Biochemist: The target is an integrase DNA-binding domain-containing protein from Helicobacter sp. 13S00482-2: MTELEIKNAKPKEKDYFLSDIKGLRLLVHHLGYKYWQYRYTHQKRRKLINLGSYPHVSLLQARKKALEYQELILNH

The starting antibody Fv, numbered sequentially along each chain, is: VH: QVQLQESGPGLVKPSETLSLTCTVSGSVSEDDEWHWVRQPPGKGLEGLGVINNEGDADYNSALMSRVTISKDNSKSQVSLKMSSLTAADTAVYYCARDDEDTGLDVWGQGTTVTVSS VL: DIQMTQSPSSLSASLGDRVTISCSASQGILQNLNWYQQKPDGTVKLLIYYAPFLYSGVPSRFSGSGSGTDYTLTISSLQPEDIATYYCQQSFSNVVTFGGGTKLEIK

Co-folded model of the target and the binder:
Amino acid sequence: MTELEIKNAKPKEKDYFLSDIKGLRLLVHHLGYKYWQYRYTHQKRRKLINLGSYPHVSLLQARKKALEYQELILNH
Amino acid sequence: QVQLQESGPGLVKPSETLSLTCTVSGSVSEDDEWHWVRQPPGKGLEGLGVINNEGDADYNSALMSRVTISKDNSKSQVSLKMSSLTAADTAVYYCARDDEDTGLDVWGQGTTVTVSS
Amino acid sequence: DIQMTQSPSSLSASLGDRVTISCSASQGILQNLNWYQQKPDGTVKLLIYYAPFLYSGVPSRFSGSGSGTDYTLTISSLQPEDIATYYCQQSFSNVVTFGGGTKLEIK
């Protein structure tokens, strides 16, 4: 995804998500909030980590956090 | 949308095996997961276990020796079997859909199971 | 399994009151914490997912917060239809666990 896509992402009637690098997504909440999430599978179960709000956590910071968690999960 | 309906016997004797079926109708995702949750009279909700569409299940550690959850994709059914029943297993039993992005967003009506002589 | 401790177990409040319900996990759950409403007829509905996110169709008077082990559900102005039992639930581990519930009554 790009900064322009994030800025242009408008709330809808239901929550939706914008995908980025493996596991990283942006929640676009129906009330207008934007939140970084990292999704992964561990022992065949879906798991999720909240990474913080956009724009406080930038796209680059979110990618860095996601890569750090990806590394930790691979060594788990 | 997704609808869930539990079915099974209402009365079961101690030491017997409970068999419940959750029939799933409507549009489902391959990433959906399916839970069994029970509620004894006057008590709270207790998760029994979860199964994914590939048949991989995980169970509540206190019950795992006597609980089996299985899925029949051809019949759109999720089943619960619980062996060695006691009066403590008297409860309302629910099935619930675990949505990929949120949580247990669809619940069945629940089915009442009484374990009595 | 992760133990969830919910307080209070019951609560009586007046219409229009601000109501706060607490939930504590036996370990950090990284905001993998949902809230559910169970109506007196047994119907269960998802209210809040992943700590603060309001589920679609849920009134905005409901809000969630928290991190680490400590989480709260808040009803900003209690309405008659809010008579229910409320449960927190963690989804951090493979097997979900619920809090003991909070029965909410209107005096």
């Amino acid at each position: 995804m790009t900064e322009l896509e994030i800025k242009n992402a408008k709330p809808k009637e239901k929550d939706y998500f914008l995908s980025d690098i493996k596991g990283l997504r942006l929640l676009v909440h129906h009330l207008g909030y934007k939140y970084w999430q990292y999704r992964y599978t561990h022992q065949k179960r879906r798991k999720l980590i909240n990474l913080g709000s956009y724009p406080h956590v930038s796209l680059l910071q979110a990618r860095k956090k996601a890569l750090e968690y990806q590394e930790l999960i691979l060594n788990h | 949308q997704v609808q869930l309906q539990e079915s099974g016997p209402g009365l079961v004797k101690p030491s017997e095996t409970l068999s419940l079926t959750c029939t799933v109708s409507g549009s489902v995702s391959e990433d959906d997961e399916w839970h069994w949750v029970r509620q004894p009279p006057g008590k709270g909700l207790e998760g029994l276990g979860v199964i994914n569409n590939e048949g991989d299940a995980d169970y509540n550690s206190a019950l795992m020796s006597r609980v089996t959850i299985s899925k029949d994709n051809s019949k759109s059914q999720v089943s619960l079997k619980m062996s060695s029943l006691t009066a403590a297993d008297t409860a309302v039993y629910y099935c619930a859909r675990d949505d990929e992005d949120t949580g247990l967003d669809v619940w069945g009506q629940g089915t009442t199971v009484t374990v009595s002589s | 399994d992760i133990q969830m401790t919910q307080s209070p177990s019951s609560l009586s409040a007046s219409l229009g009151d601000r109501v706060t319900i607490s939930c504590s996990a036996s370990q950090g759950i990284l905001q993998n914490l949902n809230w559910y409403q169970q109506k007196p007829d047994g119907t269960v509905k998802l209210l809040i997912y992943y700590a603060p996110f309001l589920y679609s169709g849920v009134p905005s008077r409901f809000s969630g917060s928290g991190s680490g082990t400590d989480y709260t559900l808040t009803i900003s102005s209690l309405q008659p239809e809010d008579i229910a039992t409320y449960y927190c639930q963690q989804s951090f581990s493979n097997v979900v666990t619920f809090g003991g519930g909070t029965k909410l009554e209107i005096k």

Structural biologist: All structures and binding effects here come from a prediction model, not from laboratory measurement.

Biochemist: What does VH p.Glu33Arg do?

Structural biologist: It is expected to hurt badly. VH Glu33, in CDR-H1, only grazes the target's Lys44, Arg45 and Arg46, and with arginine the model cannot place the antibody reliably. Repulsion from that positive stretch is a plausible cause.

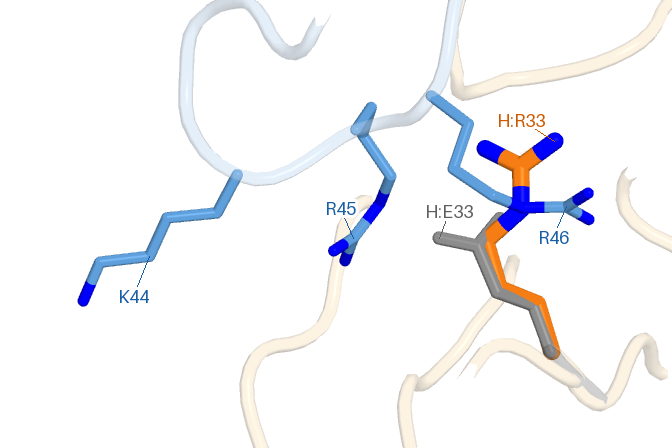
VH p.Glu33Arg overlaid on the parent's pose near target Lys44, Arg45 and Arg46, with the old side chain gray, the new one orange and target residues blue. The close-ups each come from a single predicted structure, whose polar contacts are dashed; the text follows the consensus of the predictions, so the two can differ.

Biochemist: And VL p.Phe92Arg, in CDR-L3?

Structural biologist: This mutant is far more likely to bind, by the model. Arginine keeps the backbone hydrogen bond to target Lys47 and adds a hydrogen bond to target Tyr40. A long polar side chain apparently suits this spot better than a nonpolar ring. This becomes the parent sequence, on which further replacements are made.

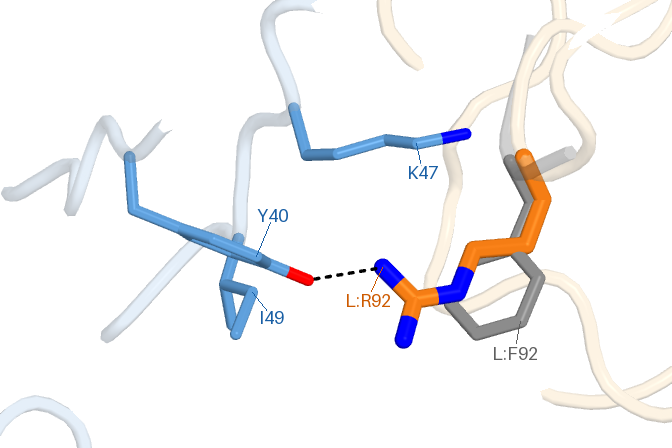
VL p.Phe92Arg with target Tyr40, Lys47 and Ile49.

Biochemist: What about VH p.Asp32Gln + p.Asn52Tyr?

Structural biologist: The pair is expected to hurt a great deal. VH residue 32 makes no lasting contact in either form, while VH Tyr52 rests against target Arg45, which asparagine only brushed. But VH Asp31 and Glu33 lose their hold on target Arg46. CDR-H1 may be disturbed, though either replacement could be responsible.

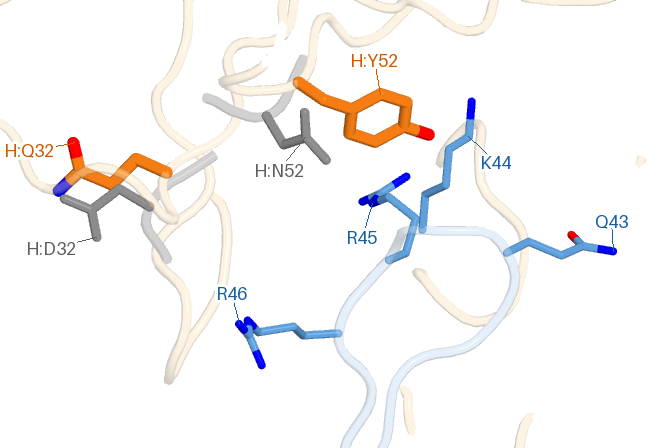
VH p.Asp32Gln + p.Asn52Tyr with target Gln43, Lys44, Arg45 and Arg46.

Biochemist: How does VH p.Asp31Ala + p.Val50Thr fare?

Structural biologist: By the model, it is less likely to bind. VH Ala31 retains the backbone hydrogen bond to target Arg46. VH Thr50, in CDR-H2, retains one to target Arg45 but loses valine's packing there. That loss may matter, as may the missing negative charge at 31; this mutant cannot separate them.

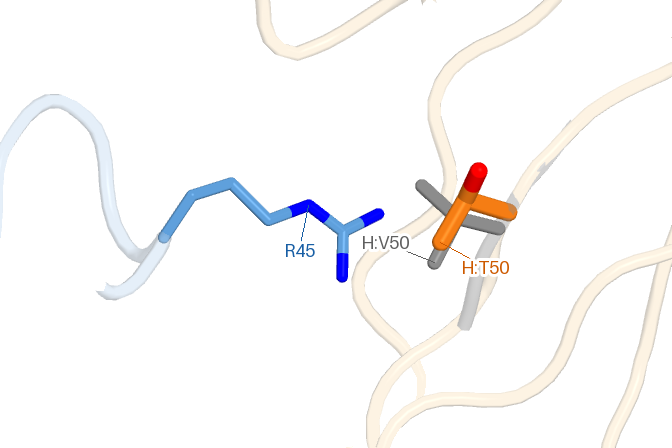
VH p.Val50Thr with target Arg45.

Biochemist: What does VH p.Glu33Arg do now that VL Arg92 is present?

Structural biologist: It is again expected to hurt severely. In this parent, VH Glu33 forms salt bridges with target Arg45 and Arg46. Reversing its charge would turn attraction into repulsion, and no dependable binding arrangement emerges.

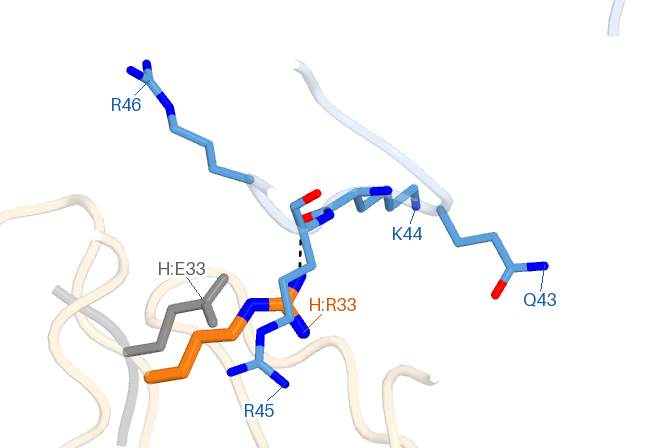
VH p.Glu33Arg with target Gln43, Lys44, Arg45 and Arg46.

Biochemist: And VH p.Glu100Trp + VL p.Leu54Ile?

Structural biologist: That combination is expected to help. VH residue 100, in CDR-H3, gives up its salt bridge to target Arg39, but tryptophan spreads across target Arg39, Tyr40, Arg46 and Lys47 and hydrogen-bonds to the Lys47 backbone. Arginine and lysine have long carbon stems that can cradle a flat ring. VL Ile54 keeps the backbone bond to target His29 and adds contact with target Leu31. Either could contribute, and both join the parent sequence.

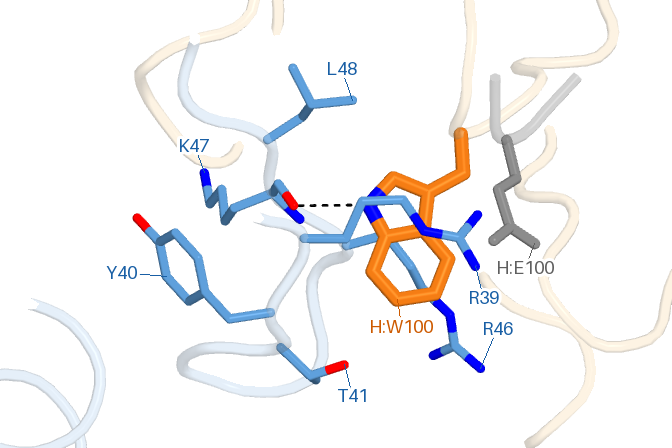
VH p.Glu100Trp with target Arg39, Tyr40, Thr41, Arg46, Lys47 and Leu48.

Biochemist: How does VH p.Glu33Arg behave in this background?

Structural biologist: The mutant is much less likely to bind, by the model. This time its contacts can be read: VH Arg33 hydrogen-bonds to the backbone of target Lys44, but loses glutamate's salt bridge to target Arg45 and puts its charge beside target Arg46. That supports the repulsion explanation.

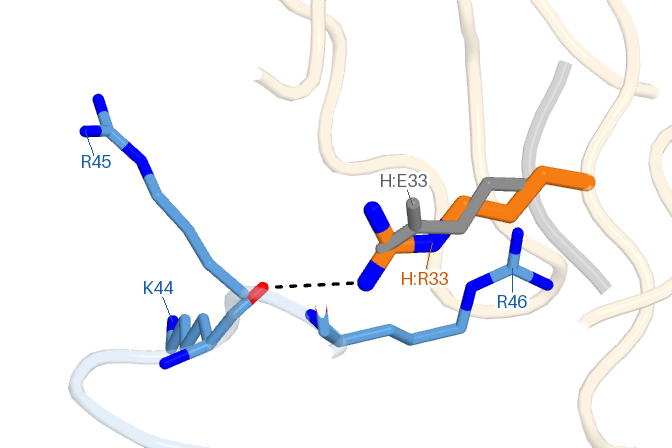
VH p.Glu33Arg with target Lys44, Arg45 and Arg46.

Biochemist: What happens with VL p.Tyr50Val, in CDR-L2?

Structural biologist: It is expected to hurt. Valine still lies against target Leu48 and touches target Asn50, but the backbone hydrogen bond to Asn50 disappears. So do VL Asn32's bond to the Leu48 backbone and the contacts of VL Phe53 and Ile54 with target His29 and Leu31. The larger tyrosine may keep these loops seated.

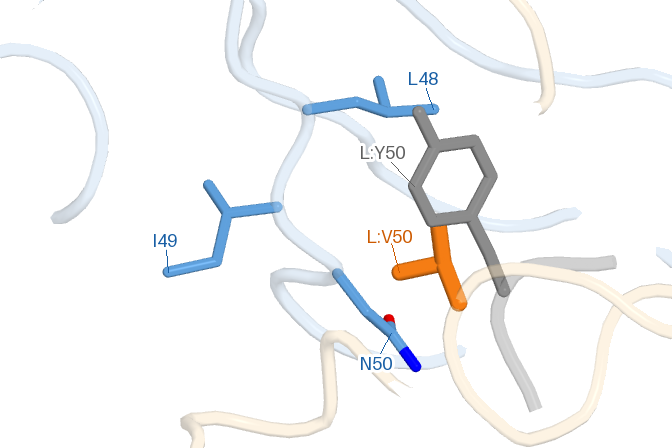
VL p.Tyr50Val with target Leu48, Ile49 and Asn50.

Biochemist: And VH p.Asn52Met + p.Asp58Ser, both in CDR-H2?

Structural biologist: The model makes this mutant less likely to bind. VH Met52 leans on target Arg45 but loses asparagine's hydrogen bond to the target Lys44 backbone. VH Ser58 cannot reproduce aspartate's salt bridge with Arg45. The added packing seems a poor exchange for those polar contacts, though the blame cannot be divided.

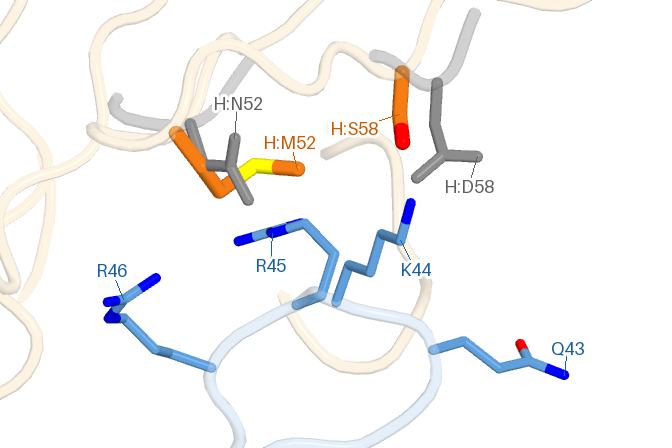
VH p.Asn52Met + p.Asp58Ser with target Gln43, Lys44, Arg45 and Arg46.

Biochemist: What does VL p.Phe53Arg bring?

Structural biologist: It is expected to make little difference. VL Phe53 covers target Leu27, His29, Tyr35 and Asn50. Arginine still lies along Leu27 and Tyr35, and hydrogen-bonds to target Gln37, Asn50 and the Trp36 backbone. Those bonds perhaps offset the lost ring packing. The parent keeps phenylalanine.

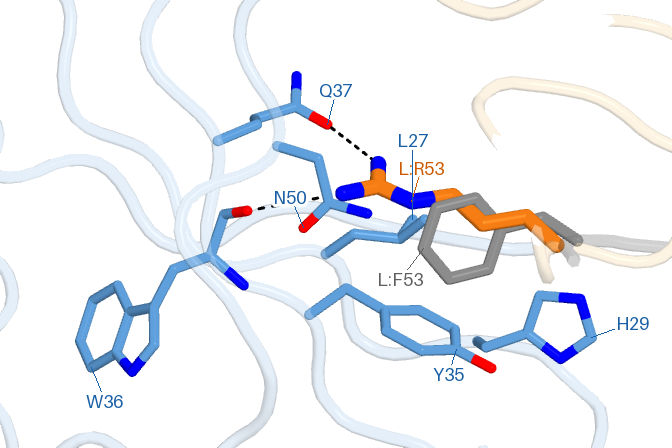
VL p.Phe53Arg with target Leu27, His29, Tyr35, Trp36, Gln37 and Asn50.

Biochemist: How about VH p.Glu33Tyr?

Structural biologist: By the model, it is about as likely to bind as the parent, which stays unchanged. The salt bridge to target Arg45 goes, but tyrosine sits against target Arg46 and hydrogen-bonds to the backbone of target Lys44 and Arg46. So an acid seems optional here, and arginine's problem is probably its charge rather than its size.

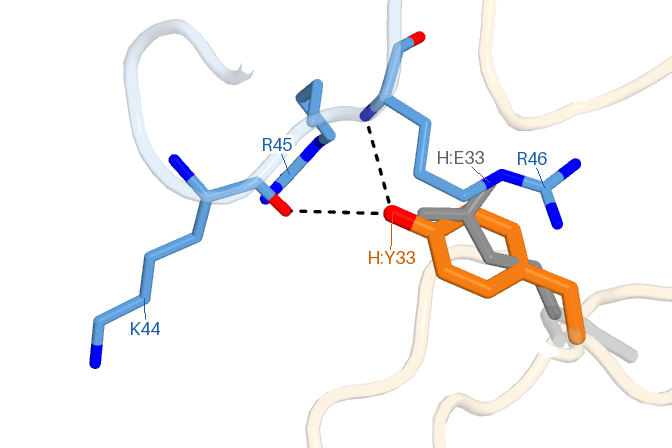
VH p.Glu33Tyr with target Lys44, Arg45 and Arg46.

Biochemist: And VH p.Glu33Lys + VL p.Asn32Leu?

Structural biologist: Together they are expected to hurt greatly, and the model finds no trustworthy placement. Lysine would bring positive charge toward target Arg45 and Arg46, while leucine's side chain cannot hydrogen-bond to the target Leu48 backbone as VL Asn32 can. The arginine mutants make lysine a suspect, but leucine's share is unknown.

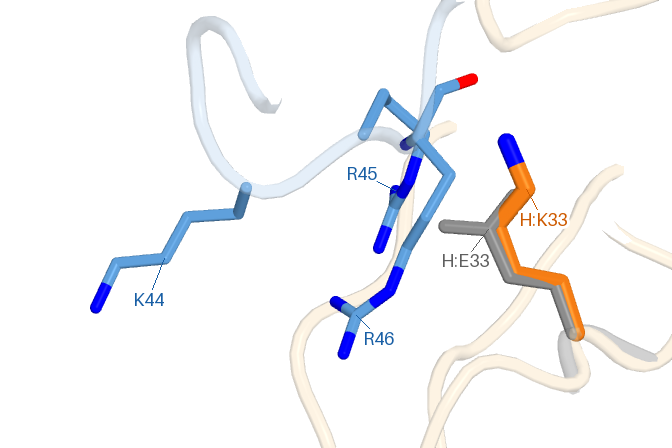
VH p.Glu33Lys overlaid on the parent's pose near target Lys44, Arg45 and Arg46.

Biochemist: What comes of VH p.Trp100Tyr + VL p.Ile54Leu?

Structural biologist: This mutant is less likely to bind, according to the model. VH Tyr100 still contacts target Arg39, Arg46 and Lys47, but trades packing against target Tyr40 for a hydrogen bond to its backbone. VL Leu54, the starting residue, loses touch with target Leu31. Tryptophan's broader ring may fit better, but the two positions change together again.

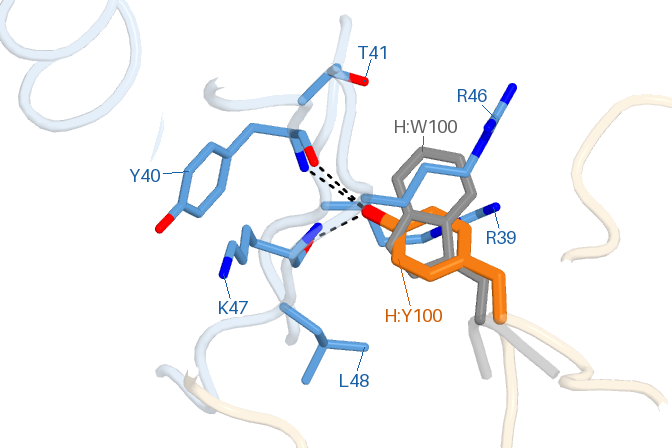
VH p.Trp100Tyr with target Arg39, Tyr40, Thr41, Arg46, Lys47 and Leu48.

Biochemist: And VH p.Asp101Asn, in CDR-H3?

Structural biologist: It is expected to help. Salt bridges to target Arg25 and Arg39 give way to hydrogen bonds with Arg25, while contact with target Phe17 remains. VH Trp100 also gains a backbone bond to Arg39, although VL Ile54 leaves target Leu31. A neutral amide is cheaper to strip of water than a carboxylate, which might explain the gain; the contacts alone do not settle it. VH Asn101 enters the parent sequence.

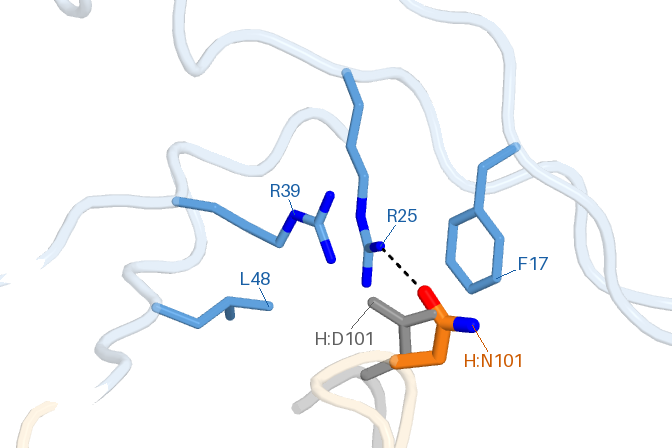
VH p.Asp101Asn with target Phe17, Arg25, Arg39 and Leu48.

Biochemist: What does VH p.Asp31Thr do?

Structural biologist: It is expected neither to help nor to hurt appreciably. VH Asp31 has a salt bridge and a backbone hydrogen bond with target Arg46, whereas threonine hardly reaches it. Those contacts appear dispensable here, but aspartate stays in the parent.

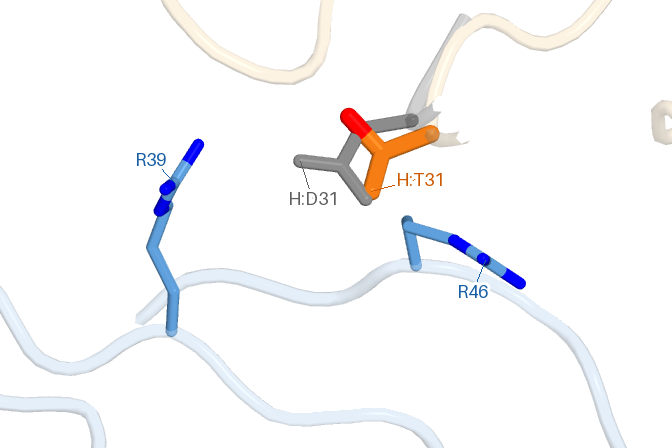
VH p.Asp31Thr with target Arg39 and Arg46.

Biochemist: And VH p.Asp58Glu + VL p.Ser93Val?

Structural biologist: By the model, the pair leaves the antibody less likely to bind. VH Glu58 keeps the charge yet loses the salt bridge to target Arg45, suggesting that side-chain length matters. VL Val93 loses serine's faint contact with target Lys47, and VL Arg92 now lies close to that like charge. Neither replacement can be singled out.

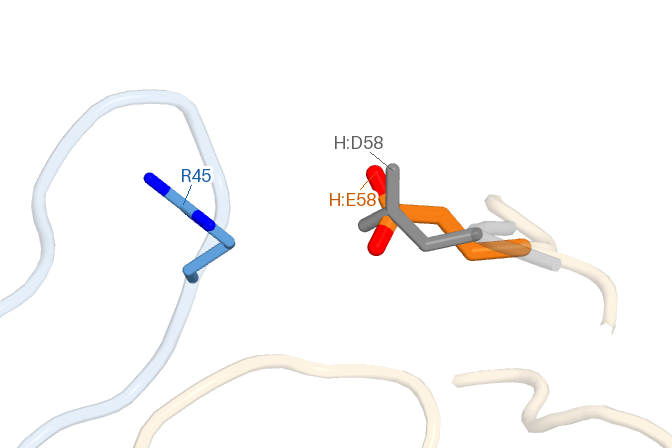
VH p.Asp58Glu with target Arg45.

Biochemist: Which design comes out best overall?

Structural biologist: It carries VH p.Glu100Trp + p.Asp101Asn and VL p.Leu54Ile + p.Phe92Arg. By the model, it is far more likely to bind than the starting antibody, and its interface is predicted with confidence. Its sequence is: VH: QVQLQESGPGLVKPSETLSLTCTVSGSVSEDDEWHWVRQPPGKGLEGLGVINNEGDADYNSALMSRVTISKDNSKSQVSLKMSSLTAADTAVYYCARDDWNTGLDVWGQGTTVTVSS VL: DIQMTQSPSSLSASLGDRVTISCSASQGILQNLNWYQQKPDGTVKLLIYYAPFIYSGVPSRFSGSGSGTDYTLTISSLQPEDIATYYCQQSRSNVVTFGGGTKLEIK

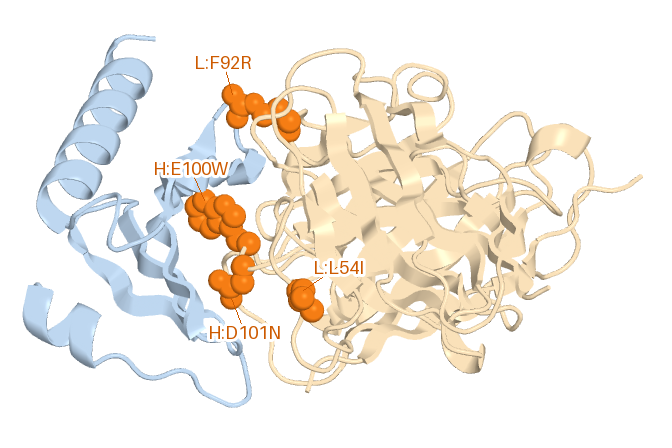
The final complex, with the target pale blue, the binder pale orange and side chains that differ from the start as orange spheres.

Biochemist: So what does this target want from a binder?

Structural biologist: The predictions favor acidic and polar partners around target Lys44, Arg45 and Arg46: glutamate or tyrosine at VH 33, asparagine at VH 52, and aspartate at VH 56 and 58, with VH Val50 adding packing. In CDR-H3, they favor tryptophan at VH 100 across target Arg39, Tyr40 and Arg46, and neutral asparagine at VH 101 beside target Phe17 and Arg25.

On the light chain, they favor VL Arg92 reaching target Tyr40, with VL Tyr50 and Asn32 holding the target strand at Leu48 and Asn50. VL 53 accepts phenylalanine or arginine over target Leu27 and Tyr35. The evidence for VL Asn32 and Ile54 and for VH 50, 52, 58 and 100 comes from paired replacements, and VH Asp56 is never varied.

Above all, the predictions argue against positive charge at VH 33, and also against shrinking VL Tyr50 to valine. Although the target's surface is rich in arginine and lysine, they favor placing acids selectively, since neutral side chains do as well or better at several positions.